The binder covered a mostly helical face of TrmB, a sugar-specific transcriptional regulator from Haloferacales. A hydrophobic patch of leucine, methionine, tyrosine and valine ran across it, with charged residues around the rim. Nothing here was measured, and both the structures and the effects on binding are computer predictions.

Target sequence: MELNELLSECSSDGGKLVLMYLHRVGTATIDQLASVLDFQISKTYSVVSALEEKGLICKLEHTAQERYTLKQVSL

Starting nanobody (VHH): DVQLQASGGGSVQAGGSLRLSCVASQNIELLVVLGWYRQVPGSQRERVALIVEGIVLAAGSVEGRFTISRDNAKNSIYLQMNNLKPEDSAVYYCRAVAAFDYWGQGTQVTVSS

This is the structural model for those sequences.
Amino acid sequence: MELNELLSECSSDGGKLVLMYLHRVGTATIDQLASVLDFQISKTYSVVSALEEKGLICKLEHTAQERYTLKQVSL
Amino acid sequence: DVQLQASGGGSVQAGGSLRLSCVASQNIELLVVLGWYRQVPGSQRERVALIVEGIVLAAGSVEGRFTISRDNAKNSIYLQMNNLKPEDSAVYYCRAVAAFDYWGQGTQVTVSS
Repeated sequence: MELNELLSECSSDGGKLVLMYLHRVGTATIDQLASVLDFQISKTYSVVSALEEKGLICKLEHTAQERYTLKQVSL
Repeated sequence: DVQLQASGGGSVQAGGSLRLSCVASQNIELLVVLGWYRQVPGSQRERVALIVEGIVLAAGSVEGRFTISRDNAKNSIYLQMNNLKPEDSAVYYCRAVAAFDYWGQGTQVTVSS
């Protein structure tokens, strides 16, 4: 899914910031997202959970910390 | 190792405008999250606005009045502050995040009624 399509699927500014950050850096944990965007941990979790529920991001399965990345749409 | 220099603060009457500037010592295209924060003595530093590429988030208290922007050619981040209120009086700090979290030295904004 192209970046513009991801942004259009997201209605919140916080969600769009998470998507743009992940687009730029690849992967991040909840703690990293909260720190760089200056969100409370609870807000960060809510935003990430909503994005994951919409299928815009996904967890990386083989990491000790829960890391998130943009959903891949072409391989 | 990134230095941020903030400027543009000053004294202004309520309803006035100021434009803050923050110049980075390195190419700001290498910086991922850029922002402006403010702090009143005795309080915690408060997020005012963030920008990641072209996506912005402004605090509700400044929405519609303050605009964050960047100019990659000038290695600069700006905060245009319009319709200033006495409640906006604070030291304003620019922030940049890449591998590390960098802060400017601050610039004082004083709004008198």

Numbering runs sequentially along each chain and follows no antibody scheme. At the start, the binder's CDR2 (L50, V52, I55, L57) covered target L17, M20, L37 and F39, while CDR1 (V32, V33) lay over target Y21. Binder E53 formed a salt bridge with target R24, and framework Y37 and R47 met target D38. Every swap below was in the binder, and each mutant was compared with the parent, meaning the best design up to then.

E29→D/V52→I made the modelled interaction much weaker. In the parent, E29 had a backbone hydrogen bond to target R24, and V52 rested on target L17 and M20. The mutant could not be placed reliably, so there were no new contacts to explain why such conservative swaps cost so much.

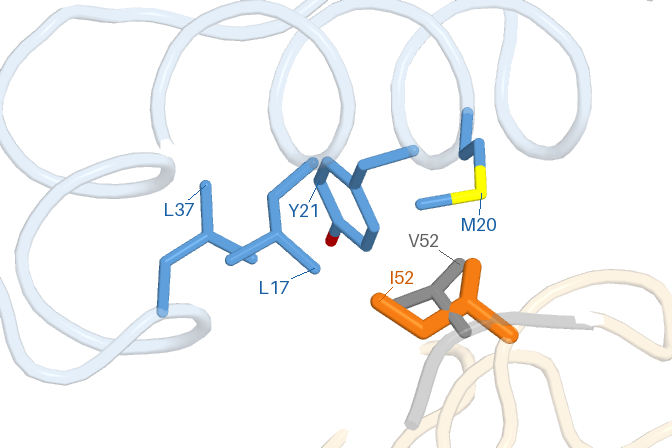
V52→I beside target L17, M20, Y21 and L37, with the old side chain gray, the new one orange and target residues blue. Dashes in these pictures mark polar contacts in a single prediction; only those that persist from model to model count as bonds in the text.

With L31→I/L50→P/I55→P, predicted binding was sharply reduced, and the pose became uncertain. L31 had only grazed target R24, but L50 had covered target L37, and I55 target K16, L17 and M20. Proline restricts the backbone and lacks an amide hydrogen, so two of them may have distorted CDR2.

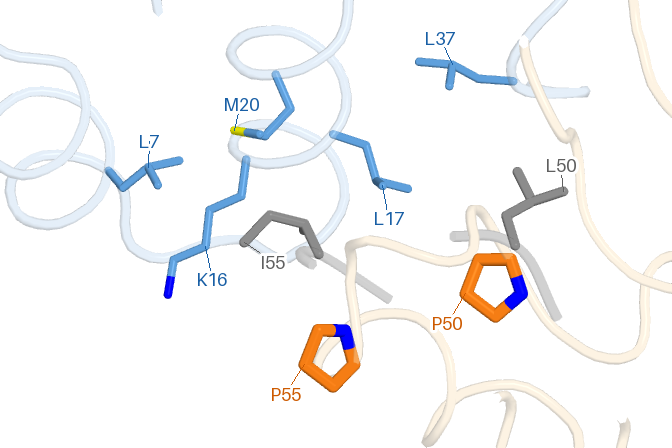
L50→P/I55→P laid onto the parent's pose, near target K16, L17, M20 and L37.

L50→F/V56→I/R95→K was expected to hurt badly, and gave no dependable complex. V56 had been marginal, whereas R95 in CDR3 had hydrogen-bonded to the backbone of target S35 and V36. Lysine may bridge those carbonyls less well, or phenylalanine may have been too bulky beside target L37.

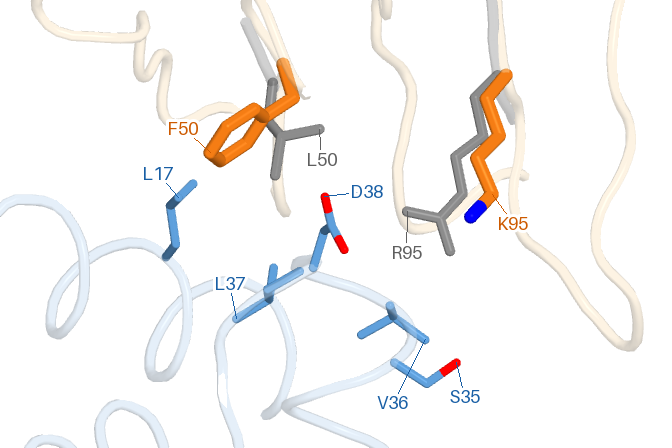
L50→F/R95→K laid onto the parent's pose, near target S35, V36 and L37.

The modelled interaction got stronger with V52→I/V56→S, which became the parent. I52 kept target L17 and M20 and also reached Y21, while S56, like the valine, only brushed target D13. The extra carbon plausibly filled the hydrophobic patch better. Since V52→I was also in the first mutant, the accompanying swaps evidently mattered: E29→D may have hurt, V56→S may have helped, or both.

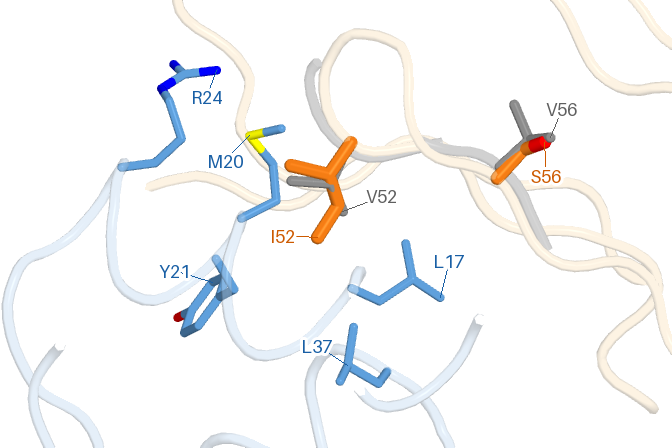
V52→I/V56→S, with target L17, M20 and Y21.

E53→D/G54→Y improved predicted binding, and both swaps were kept. D53 preserved the salt bridge to target R24. G54 had made no lasting contact, but Y54 hydrogen-bonded to target N4 and lay against L7 and M20, and binder I55 now reached L7 too. A ring with a polar tip suits that mixed surface and probably contributed, though it was not tested alone.

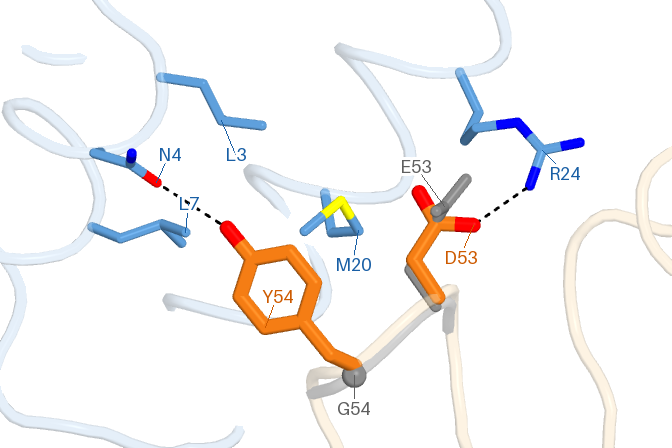
E53→D/G54→Y, with target N4, L7, M20 and R24.

Predicted binding was essentially unchanged by E29→S/V32→I/I55→V, so the parent stayed. S29 kept the hydrogen bond to target R24, as a backbone interaction can. I32 held target Y21 and R24 but lost V25, and V55 touched the same residues as isoleucine had.

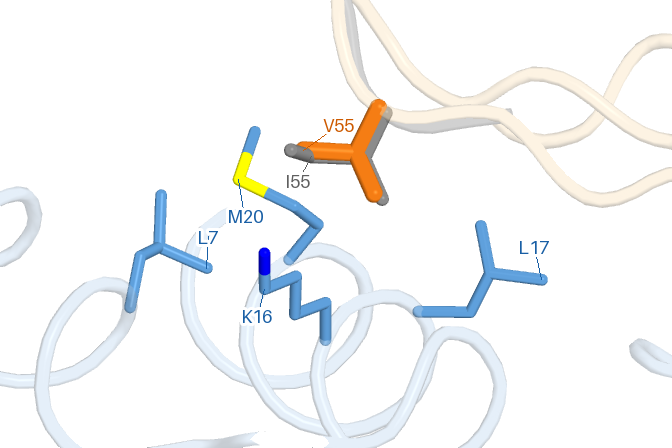
I55→V against target L7, K16, L17 and M20.

The I52→T/S56→Y mutant was expected to be a far weaker binder, and its position was unresolved. Threonine put a hydroxyl where I52 had met target L17, M20 and Y21, a likely penalty. Tyrosine also added bulk where S56 had only skimmed target D13 and L17.

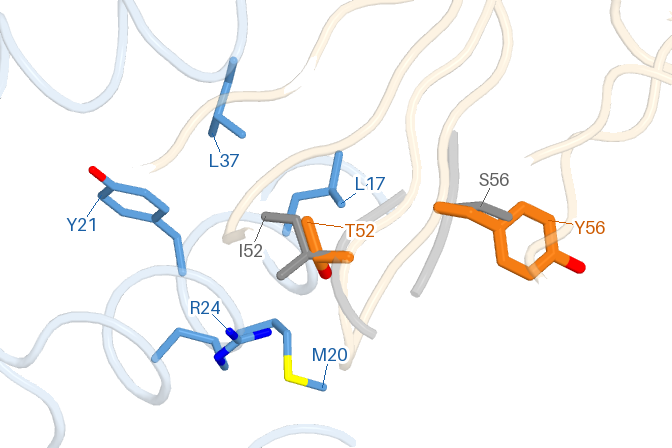
I52→T/S56→Y laid onto the parent's pose, near target L17, M20 and Y21.

L31→S/D53→N/Y54→L weakened the modelled interaction. N53 still touched target R24 but could not form the salt bridge, L54 lost tyrosine's contacts with target N4, L7 and M20, and S31 made no lasting contact. The binder shifted, losing the hydrogen bonds from E29 and R47. New contacts, including a salt bridge from binder R45 to target D38, apparently did not compensate.

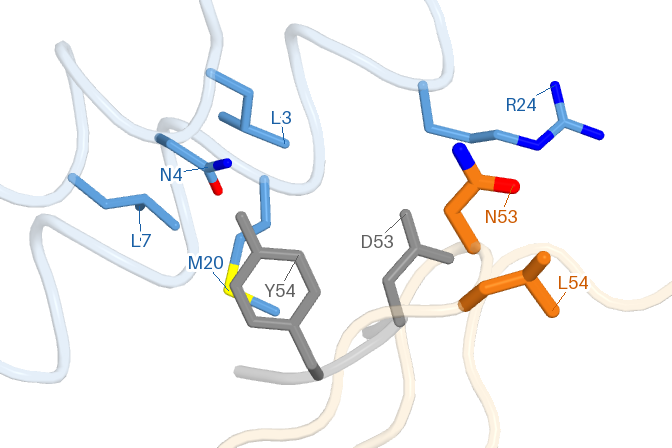
D53→N/Y54→L, with target N4, L7, M20 and R24.

For Y54→N/I55→L, predicted binding fell steeply. N54 only grazed target M20, and L55 kept target K16 and M20 but lost L7 and L17. Binder R47 also left target F39, although L31 gained a backbone hydrogen bond to target R24. Losing the ring and moving the branch point at 55 probably left the patch poorly covered.

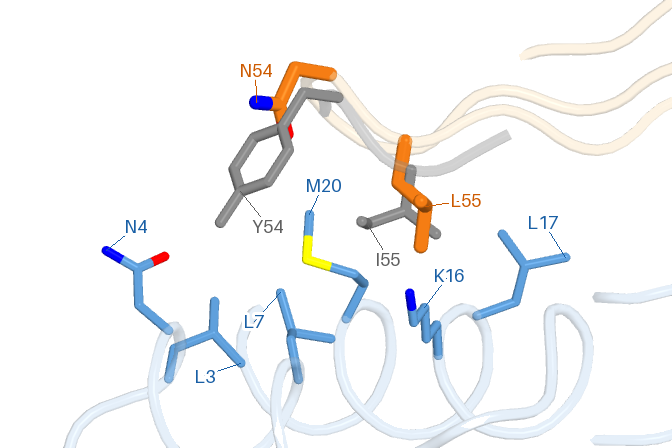
Y54→N/I55→L, with target N4, L7, K16, L17 and M20.

L57→G/A58→Y/D101→E was expected to help, and all three swaps entered the parent. The contacts did not really explain it. G57 gave up most of leucine's contact with target D13 and L17, Y58 only brushed D13, and E101 stayed off the interface. Binder D53 sat more closely against target R24, but binder E63 came near the like-charged target D13. Glycine may have let CDR2 settle differently.

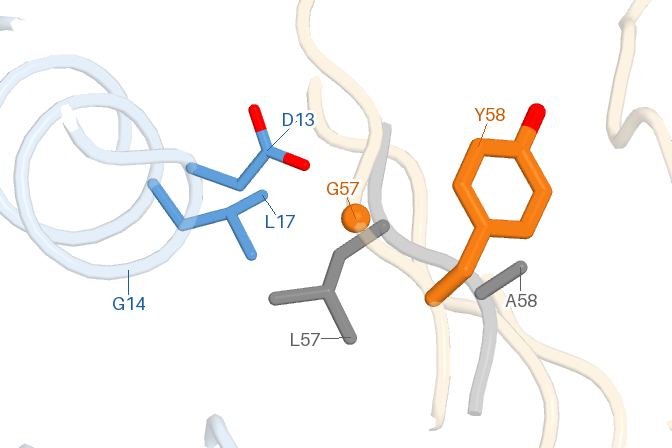
L57→G/A58→Y beside target D13, G14 and L17.

V33→F/I52→M/V97→F greatly reduced predicted binding and left no trustworthy pose. V33 and I52 had both touched target Y21, while V97 had been at the fringe of target V36. Two rings and a longer chain may have overcrowded the interface.

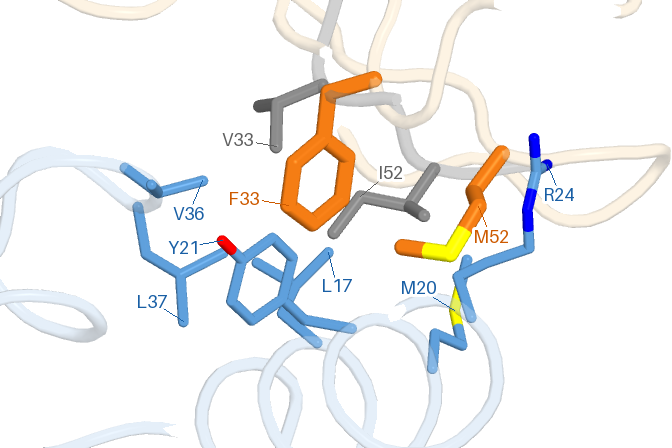
V33→F/I52→M, with target L17, M20, Y21 and V36.

The modelled interaction was also much weaker for V32→I/V33→F, again without a settled complex. Both valines had rested on target Y21. Because I32 had been tolerated in an earlier mutant, suspicion fell on the larger F33.

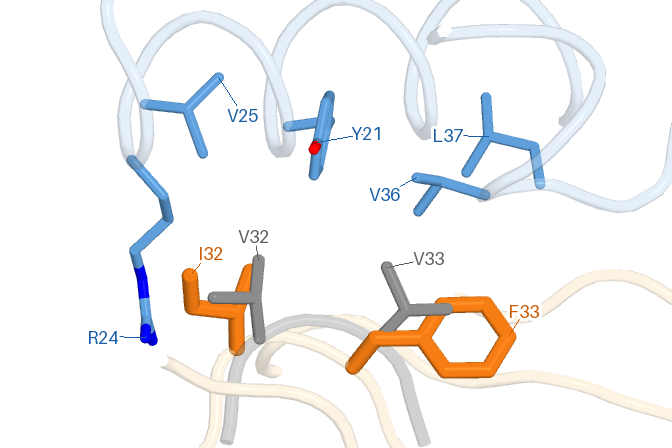
V32→I/V33→F, with target Y21, R24 and V25.

L31→Q/I52→W was expected to hurt severely, and could not be positioned with confidence. L31 had been peripheral, so the likelier cause was tryptophan failing to fit where isoleucine had met target L17, M20 and Y21.

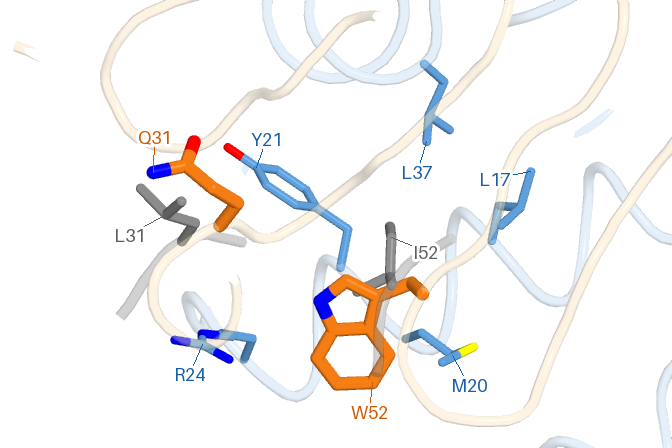
L31→Q/I52→W, with target L17, M20, Y21 and R24.

After I52→L/Y58→H, predicted binding was far lower. H58 brushed target D13 just as tyrosine had. L52 kept target M20 and Y21 but lost L17, binder D53 lost its salt bridge to target R24, and binder V32 left target V25. Leucine is an isomer of isoleucine, which suggested that shape at 52 mattered as well as hydrophobicity.

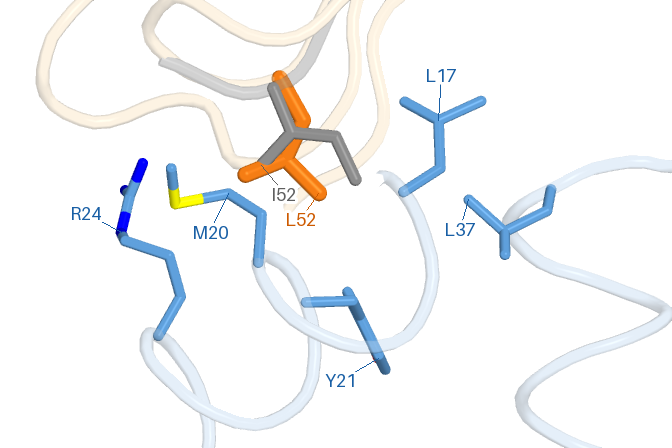
I52→L against target L17, M20, Y21 and R24.

L30→F/V32→G gave a much weaker modelled interaction. F30 remained as marginal as leucine, but G32 lost target Y21 and V25 and only skimmed R24. Binder D53 also sat less closely against that arginine. Removing the valine side chain probably left a gap.

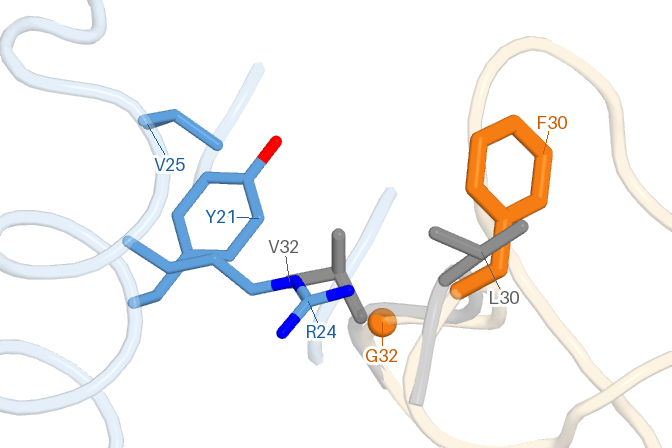
L30→F/V32→G, with target Y21, R24 and V25.

A far weaker binder was expected from I52→H/S56→R/G57→A, whose pose was unreliable. S56 and G57 had made only glancing contact with target D13 and L17. Histidine's polar ring was probably a poor match for the hydrophobic site at 52, though either other swap could have contributed.

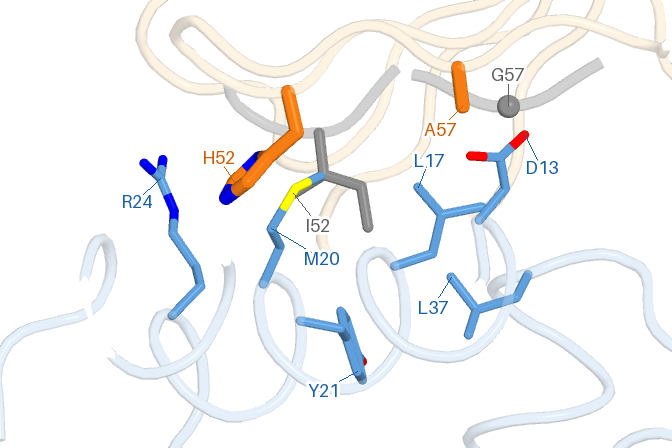
I52→H/G57→A, with target D13, L17, M20 and Y21.

L31→I/D53→G reduced predicted binding. I31 grazed target R24 as before, while G53 lost the salt bridge and nearly all contact with target M20 and R24. Binder L50 also left target L17. As with N53, the loss was consistent with an acid being useful here.

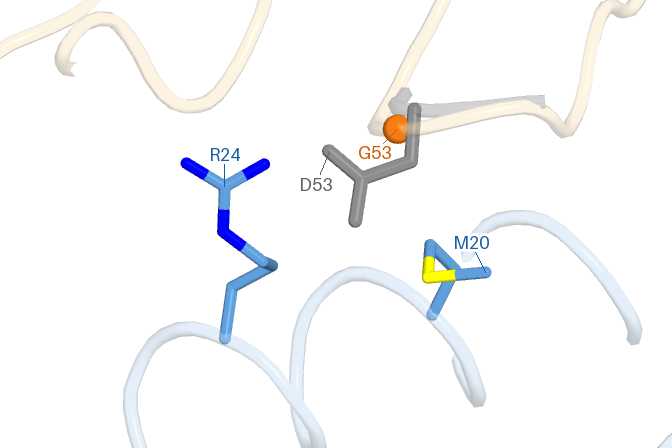
D53→G beside target M20 and R24.

With I52→G/G57→Q, the modelled interaction weakened drastically and no clear binding mode emerged. Glycine removed the side chain that had met target L17, M20 and Y21, presumably leaving a cavity, while glutamine added bulk near target D13.

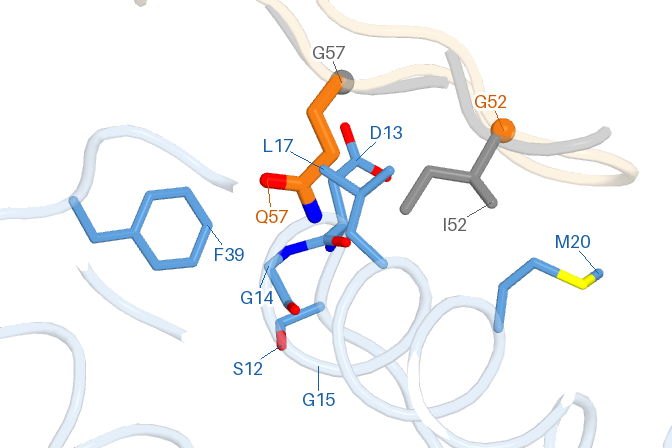
I52→G/G57→Q laid onto the parent's pose, near target D13, L17 and M20.

I52→N/I55→T was expected to hurt greatly, and its placement was uncertain. Both isoleucines had covered target L17 and M20, and polar replacements would probably be costly to bury there.

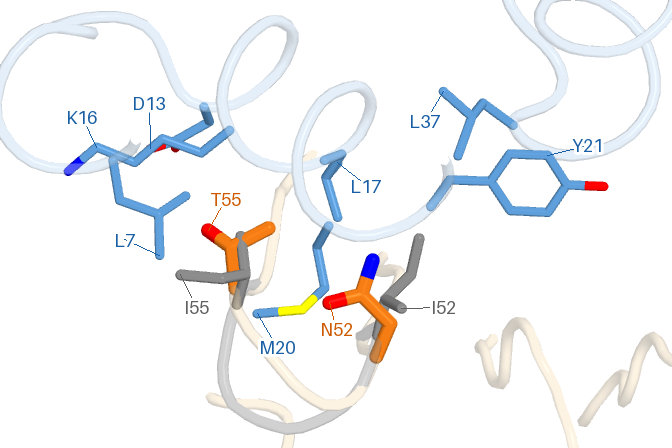
I52→N/I55→T laid onto the parent's pose, near target L7, L17, M20 and Y21.

The best design overall carried V52→I/E53→D/G54→Y/V56→S/L57→G/A58→Y/D101→E. It was expected to be a much stronger binder than the start, and its interface was predicted with confidence.

Final sequence: DVQLQASGGGSVQAGGSLRLSCVASQNIELLVVLGWYRQVPGSQRERVALIIDYISGYAGSVEGRFTISRDNAKNSIYLQMNNLKPEDSAVYYCRAVAAFEYWGQGTQVTVSS

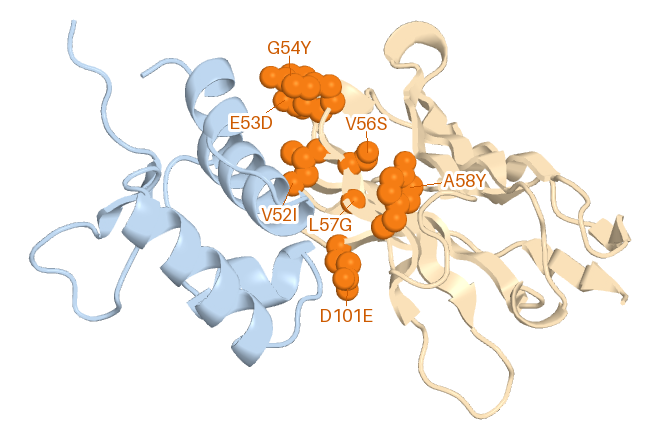
The whole final complex, with the target pale blue, the binder pale orange and the changed side chains as orange spheres.

On this target, the predictions favor a close hydrophobic fit over L17, M20 and Y21. From the binder, that meant isoleucine at 52, isoleucine or valine at 55, leucine at 50, and compact aliphatic residues at 32 and 33. At the rim, they favor an acid at 53 facing target R24, and tyrosine at 54 reaching target N4 and L7. Binder Y37 and R47 hydrogen-bonded to target D38, and R95 to the backbone of target S35 and V36, so these look worth preserving, though none was tested alone.

The swaps to avoid, judging from mutants that always combined several, are polar, oversized, tiny or differently branched residues at 52, prolines in CDR2, phenylalanine at 33, glycine at 32, and loss of the charge at 53 or the ring at 54.